The target was a bacterial YCII-related domain-containing protein. Its binding site combined a hydrophobic patch, formed by helix and strand residues, with a rim of charged side chains and loops.

Target sequence: MKGEKTMKYYVLEGTFVKNLPDKSELQKAIDEHLEYLKKGFNDGSILVSGPKIETGGGIIVVKCEDINKFCSDDPLVKAGIQEYRISEFKLHDCQSYLKDWFEQ

Starting minibinder sequence: SNMTEEERQAMIEKLNKQIDEVMELLAKLQKARENNEFGLTPEEYAAIDSYLKAMLWRLFIAEYEAENAQ

Here is the predicted structure of the unmutated complex.
């Protein structure tokens, strides 16, 4: 029954670790991370993302079958720069123009 | 809107300089924290650290977008 797994919905909160690497290493990891998010937007798994206002890191709303793989594949996580707090949710209500994203 | 290549490069240079400055401030803050300088509480140090990291993150995003504006 492969390929019949149900998508689940998540809010991810990324937080930068205490000790950041040097500029060159940080820049490389961030550039790769932004390309990783671009892929998620292109394939429809990511609904929204944005940087947090008061701390380093960002917020991502995502649907996927395997959230742990999604997070561990993130270049910022691979580089040891960002950690994710994962919150699964079920849709209760949304604006009508978002329904297609949830009903896929 | 469409920015000239000269304007785009000037923005990238400005953003990189700001990144350098924020990273230097983070390093100074970390050293001040370790040496208990300025008489700040642990909560005050953490708040300043968080603010600088948030600035840094947005600067890197802006720099990435300027590099990839084509």
């Amino acid at each position: 029954m492969k390929g019949e797994k149900t998508m689940k919905y998540y809010v991810l909160e990324g937080t930068f670790v205490k000790n950041l690497p040097d500029k060159s290493e940080l820049q490389k990891a961030i550039d790769e991370h932004l390309e990783y998010l671009k892929k998620g937007f292109n394939d429809g798994s990511i609904l929204v993302s944005g940087p947090k206002i008061e701390t380093g890191g960002g917020i991502i709303v995502v649907k996927c079958e395997d959230i742990n793989k999604f997070c561990s594949d993130d270049p910022l996580v691979k580089a040891g720069i960002q950690e994710y707090r994962i919150s699964e949710f079920k849709l209760h209500d949304c604006q009508s123009y978002l329904k297609d994203w949830f009903e896929q | 809107s469409n920015m000239t290549e000269e304007e785009r490069q000037a923005m990238i240079e400005k953003l990189n300089k700001q990144i350098d400055e924020v990273m230097e401030l983070l390093a100074k803050l970390q050293k001040a924290r370790e040496n208990n300088e300025f008489g700040l509480t642990p909560e005050e140090y953490a708040a300043i650290d968080s603010y600088l990291k948030a600035m840094l993150w947005r600067l890197f995003i802006a720099e990435y977008e300027a590099e990839n504006a084509q």

The 70-residue binder met this site with two helices. Helix 1 lay against target Asp22 and Lys23, while helix 2 crossed the patch around target Phe16, Ile30, Leu34 and Pro51. All structures and effects on binding were computed, not measured. Each variant was built on the template, meaning the best design so far, and its swaps were carried forward only if it did better.

With Ala54Ile, the binder was predicted to be a looser partner for the target. On helix 2, isoleucine touched target Glu54 and Thr55 as alanine had, but binder Trp57 lost contact with target Pro51 and Gly57. A side chain branched so near its backbone may have fitted awkwardly against this loop.

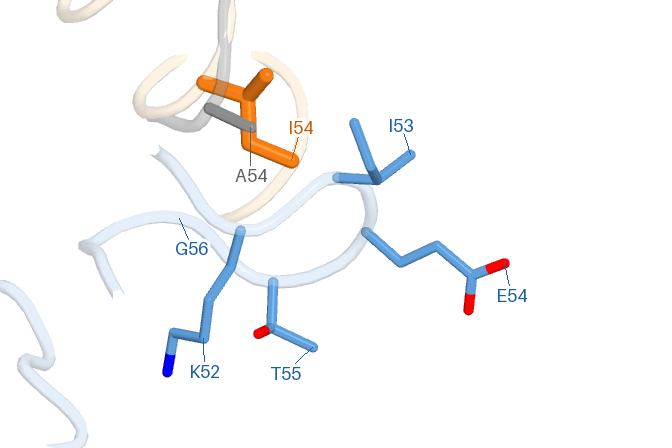
Ala54Ile is shown with the old side chain gray, the new one orange, and target residues, including Glu54 and Thr55, blue. Throughout, dashed lines are the polar contacts of just the one model drawn; some don't hold up in repeat predictions, and the text doesn't count them.

The Asn16Tyr variant was expected to bind less avidly than the template. On helix 1, asparagine had hydrogen-bonded to target Lys23, whereas the longer tyrosine reached target Gln27 instead, apparently a poor exchange.

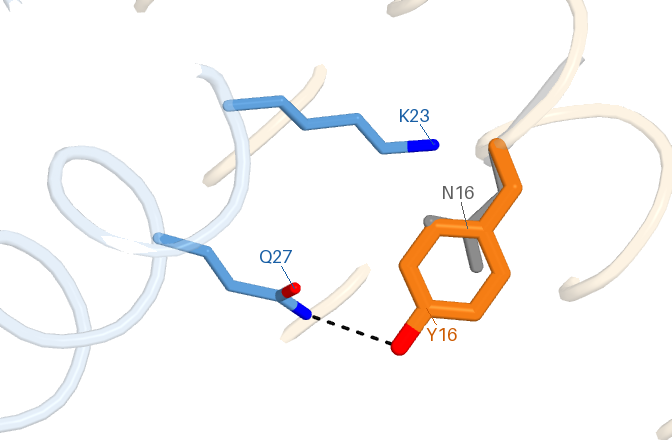
Asn16Tyr is shown with target Lys23 and Gln27.

The binder was next modified through Phe60Lys, and its predicted affinity fell sharply. The helix 2 phenylalanine had rested against target Leu26, Gln27 and Ile30. The variant could not be placed reliably, so its contacts were unknown, but a charge probably suited this largely nonpolar surface badly.

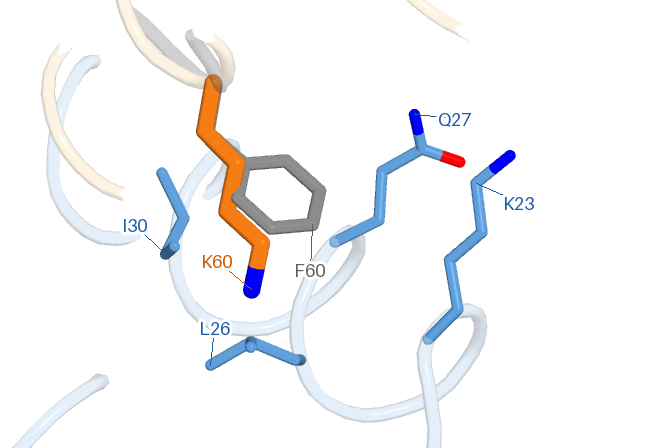
Phe60Lys is laid onto the template's pose, beside target Leu26, Gln27 and Ile30.

When Trp57Gln was made, modelled binding was essentially untouched. From helix 2, tryptophan had filled a pocket lined by target Phe16, Ile30, His33, Pro51, Gly57 and Leu76. Glutamine touched only Phe16 and Gly57, keeping the hydrogen bond to the latter's backbone. The large ring seemingly contributed less than its contacts suggested.

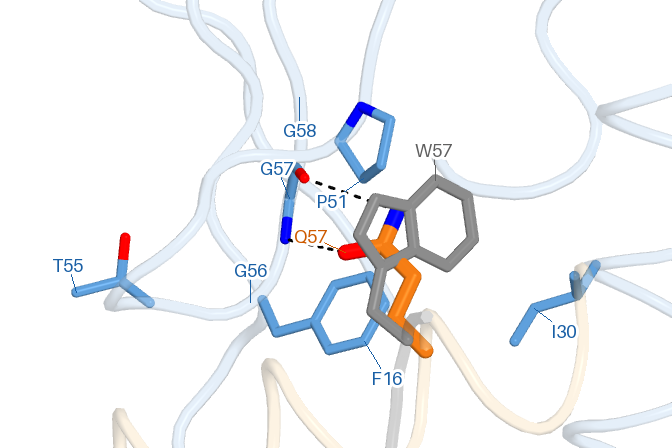
Trp57Gln is shown among target Phe16, Ile30, Pro51 and Gly57.

Trp57Val left the binder about as tight a partner in the predictions. Valine reached only target Phe16, and its side chain could not hydrogen-bond to target Gly57, so that bond also appeared dispensable.

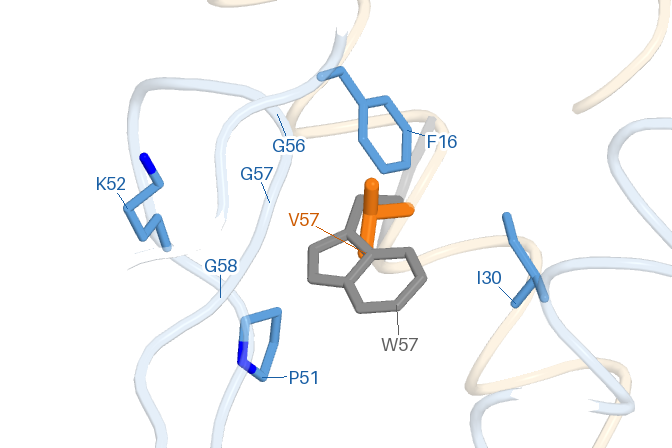
Trp57Val is shown among target Phe16, Ile30, Pro51 and Gly57.

The binder with Gln30His + Tyr64Phe was expected to bind about as avidly as the template. On helix 1, histidine gave up a hydrogen bond to target Asn19 and only grazed Lys18. Near the end of helix 2, phenylalanine lost tyrosine's hydrogen bonds to target Glu35 and Lys38 but lay against both, as well as Asp31 and Leu34.

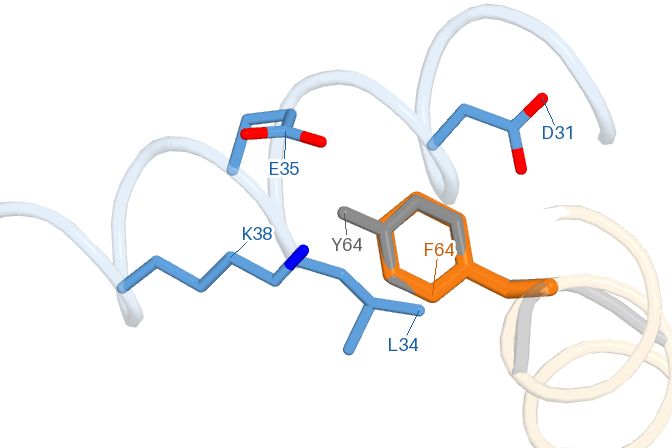
Tyr64Phe is shown with target Asp31, Leu34, Glu35 and Lys38.

After Ala54Gly, computed affinity held steady. Alanine's packing against target Glu54 and Thr55 gave way to faint contact with that loop, while binder Arg58 settled against target Ile53. The methyl group seemed to be unnecessary.

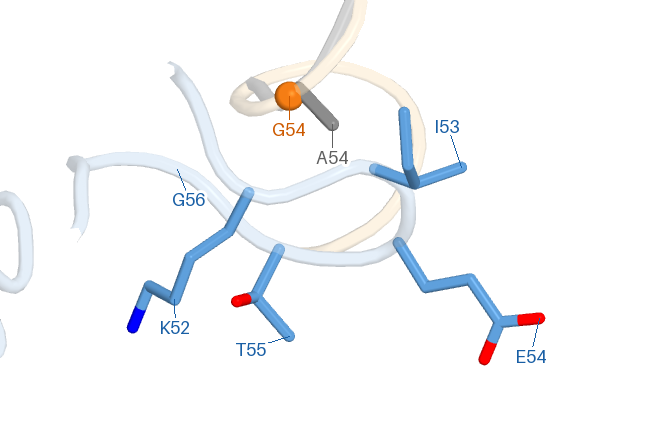
Ala54Gly is shown beside the target loop from Lys52 to Gly56.

Making Asp20Glu + Ala54Met had little effect on predicted binding. On helix 1, glutamate still touched target Lys23 but lost aspartate's salt bridge. Methionine lay against target Glu54 and Thr55, and some packing elsewhere on helix 2 was lost. Its flexible chain may have been easier to accommodate than isoleucine, although the paired swap left this uncertain.

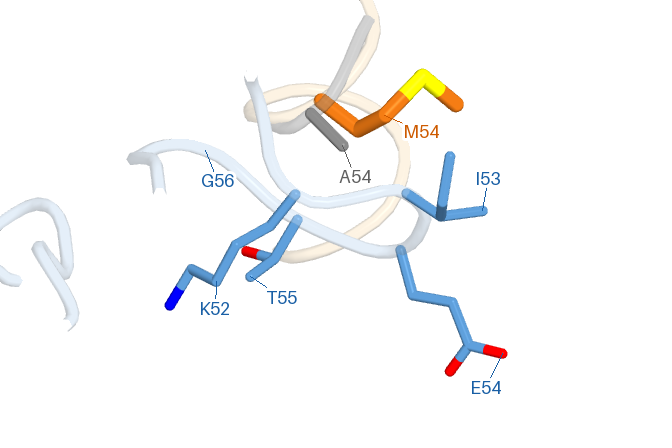
Ala54Met is shown beside the target loop from Lys52 to Gly56.

With Gln30Met + Tyr64Phe, the modelled binder was neither a tighter nor a looser partner. Methionine lost the hydrogen bond to target Asn19 and merely brushed that loop. Phenylalanine again covered target Asp31, Leu34, Glu35 and Lys38, suggesting that the ring could serve without its hydroxyl.

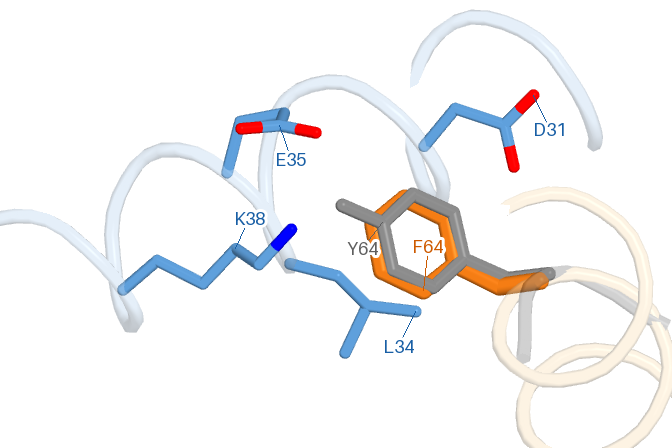
Tyr64Phe is shown against target Asp31, Leu34, Glu35 and Lys38.

The Ser50Gly variant was predicted to bind more avidly than the template. On helix 2, serine had pressed against target Thr55, whereas glycine only skimmed Glu54, Thr55 and Gly56. Serine may have sat unfavorably there, though no substantial new contact explained the gain. This variant became the template.

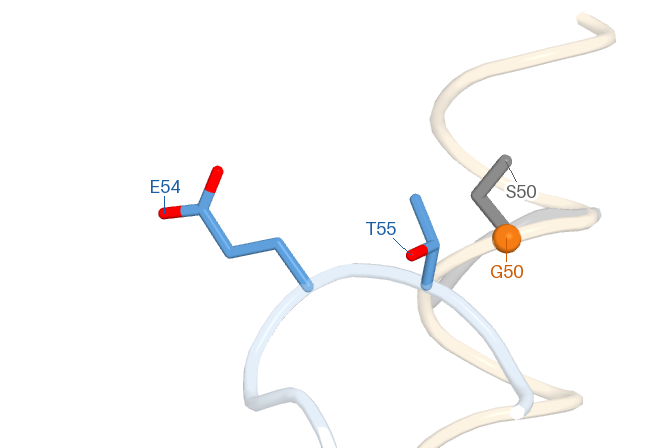
Ser50Gly is shown with target Glu54 and Thr55.

The binder was then changed through Trp57Phe, and its computed affinity rose. Phenylalanine kept tryptophan's packing partners without the hydrogen bond to target Gly57. Binder Leu56 now met target Leu26, and binder Arg58 gained a hydrogen bond to the backbone of target Lys52. The smaller ring plausibly filled the pocket while letting the helix seat better. The swap was carried forward.

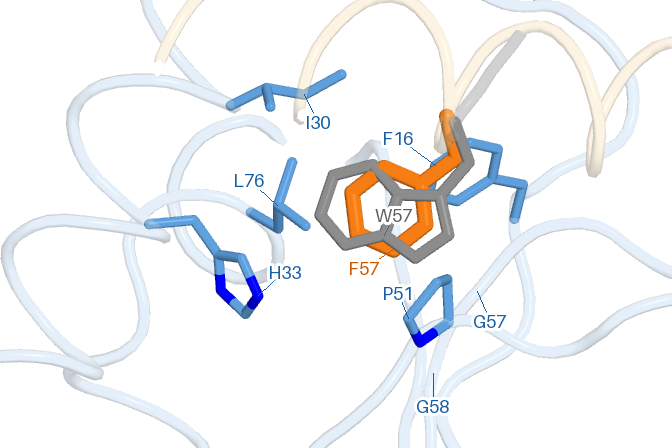
Trp57Phe is shown among target Phe16, Ile30, His33, Pro51 and Leu76.

When Tyr64Met was made, predicted binding was compromised. Methionine still touched target Asp31 and Leu34 but lost all contact with Glu35 and Lys38. Since phenylalanine had been tolerated without hydrogen bonds, the loss of the ring's broad, rigid surface was the likelier cause.

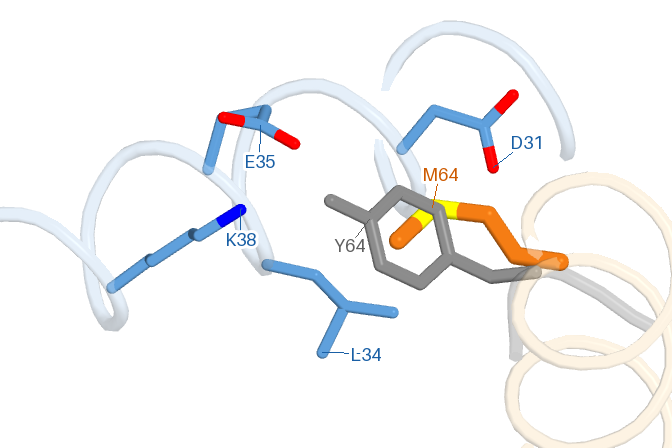
Tyr64Met is shown with target Asp31, Leu34, Glu35 and Lys38.

Phe57Gln made the binder a looser partner in the predictions. Glutamine restored the hydrogen bond to the backbone of target Gly57 but no longer reached Ile30, His33, Pro51 or Leu76. This agreed with the earlier variants: glutamine had matched tryptophan, and phenylalanine had surpassed it, probably through a better nonpolar fit.

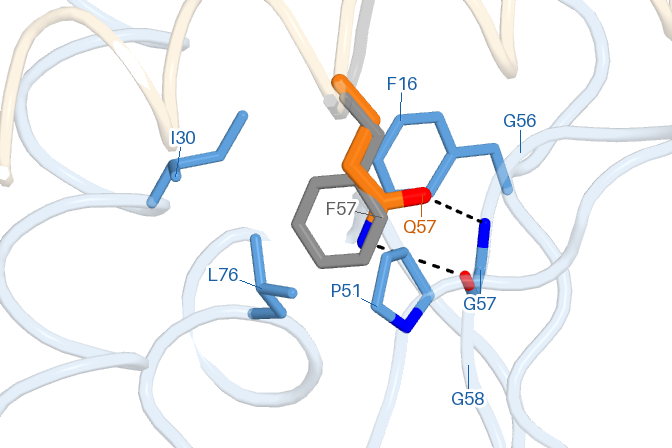
Phe57Gln is shown among target Phe16, Ile30, Pro51, Gly57 and Leu76.

The binder with Leu29Tyr + Tyr51Lys was expected to bind more avidly than the template. Position 29, on helix 1, had no lasting target contact before or after. Position 51, on helix 2, kept its backbone-to-backbone hydrogen bond with target Glu54. Lysine may have complemented that glutamate's charge, but the contacts did not explain the gain, and neither swap was tested alone. Both entered the template.

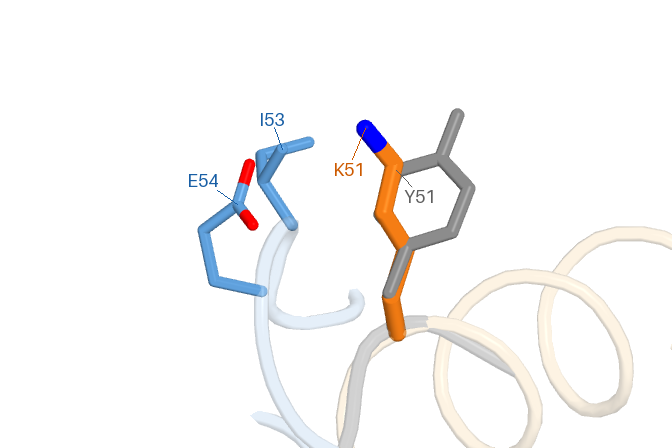
Tyr51Lys is shown with target Ile53 and Glu54.

Phe57Gln was applied to this new template, and modelled affinity fell. Contacts with target Ile30, His33 and Pro51 disappeared, and binder Lys53 and Arg58 also lost part of their hold. Again, a hydrogen bond to target Gly57 seemed a poor substitute for a well-fitted ring.

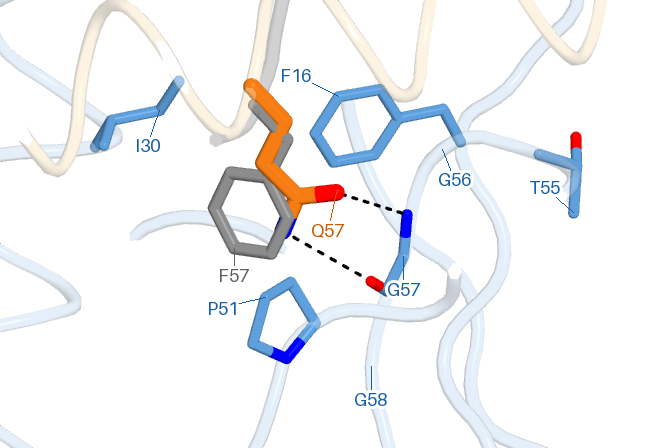
Phe57Gln is shown with target Phe16, Ile30, Pro51 and Gly57.

Making Glu63Tyr + Tyr64Leu left predicted binding much as it was. Late in helix 2, Tyr63 traded a hydrogen bond to target Gln27 for packing and removed a negative charge near target Asp31. Leu64 lost target Glu35 and Lys38 but gained Gln27 and Ile30. New packing may have offset the losses, though the two effects could not be separated.

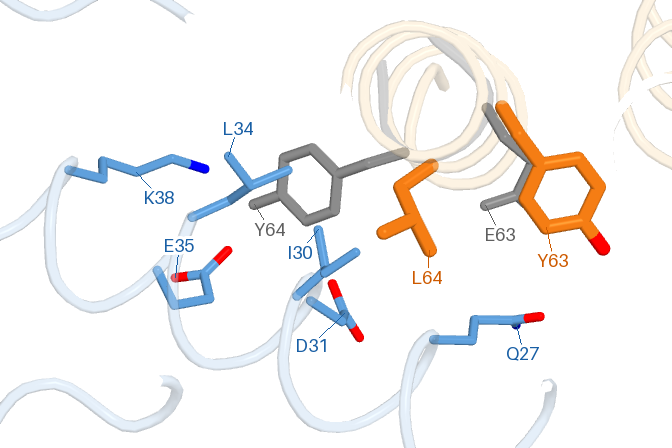
Glu63Tyr + Tyr64Leu is shown with target Gln27, Ile30, Asp31 and Leu34.

With Gly50Glu, the binder was computed to be a similarly tight partner. Where glycine had made only glancing contact, glutamate leaned on target Thr55 and hydrogen-bonded to the backbone of Gly56. Small size alone was therefore unlikely to explain glycine's advantage over serine.

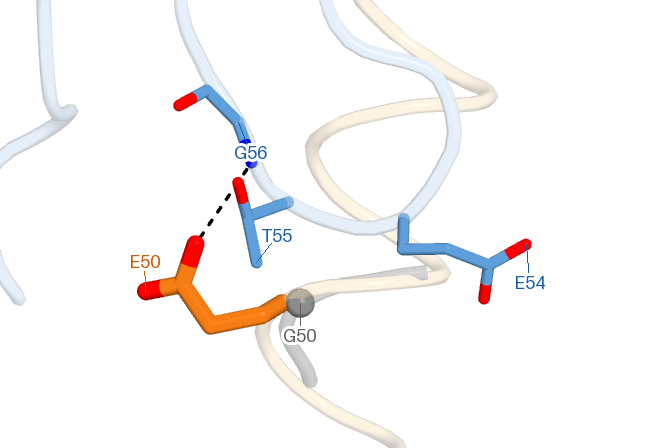
Gly50Glu is shown with target Glu54, Thr55 and Gly56.

The Glu63Asn variant was expected to bind about as avidly as the template. Asparagine removed the like charge near target Asp31 but also lost the hydrogen bond to target Gln27. These effects may have cancelled, or both may have been small.

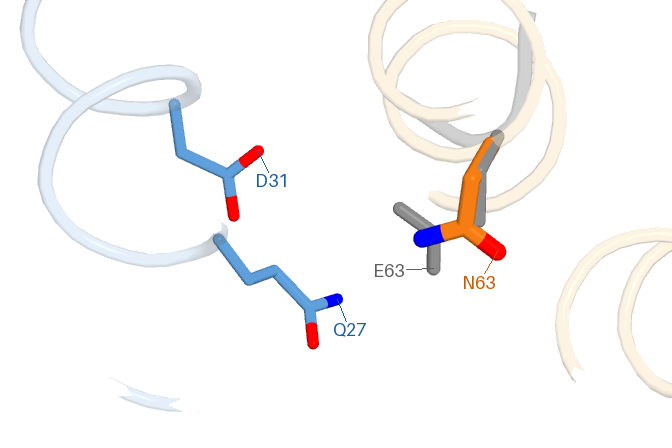
Glu63Asn is shown with target Gln27 and Asp31.

The current template was modified through Tyr64Met, and predicted affinity fell. As before, methionine kept target Asp31 and Leu34 while losing Glu35 and Lys38. Unlike leucine, it found no new packing that might have compensated.

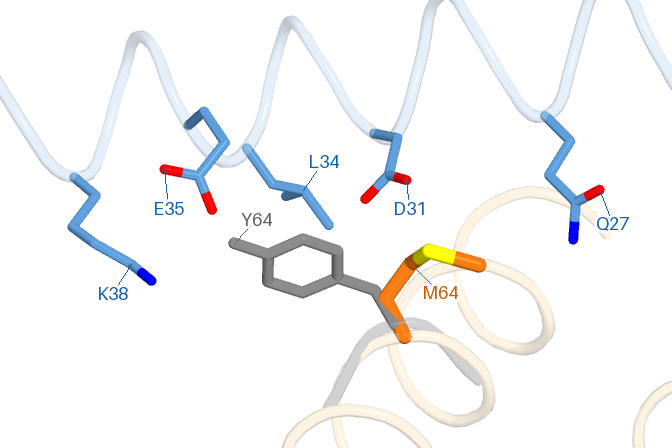
Tyr64Met is shown against target Asp31, Leu34, Glu35 and Lys38.

The best design overall carried Leu29Tyr + Ser50Gly + Tyr51Lys + Trp57Phe. It was predicted to bind far better than the start, with a confidently modelled interface.

Final sequence: SNMTEEERQAMIEKLNKQIDEVMELLAKYQKARENNEFGLTPEEYAAIDGKLKAMLFRLFIAEYEAENAQ

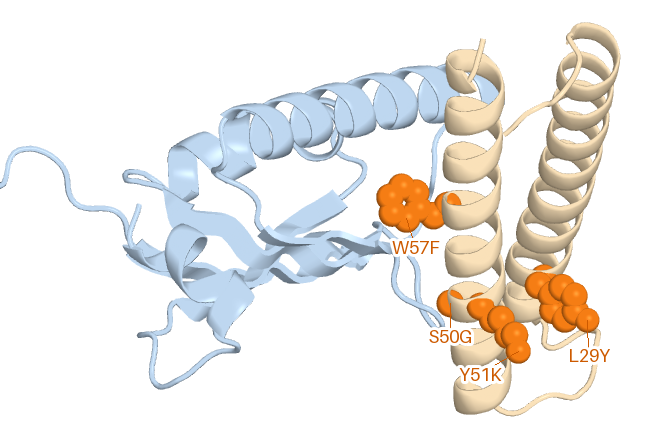
The whole final complex is shown with the target pale blue, the binder pale orange, and side chains that differ from the start as orange spheres.

Taken together, the predictions favored a nonpolar face on binder helix 2. Phenylalanine did best at position 57, in the pocket beside target Phe16, while Phe60 covered target Leu26 and Ile30. Position 64 suited a broad packing surface such as an aromatic ring, although leucine served alongside Tyr63. Near the target's Glu54 loop, the predictions favored glycine or glutamate at binder position 50, and Lys51 when paired with Tyr29 on helix 1. Binder Lys53 and Arg58 hydrogen-bonded to the target's backbone and Ile61 added packing, but none was varied. Positions 30 and 63 appeared tolerant. The choices to avoid, by these predictions, were lysine at 60 above all, then glutamine in place of Phe57, methionine at 64, isoleucine at 54 and tyrosine at 16.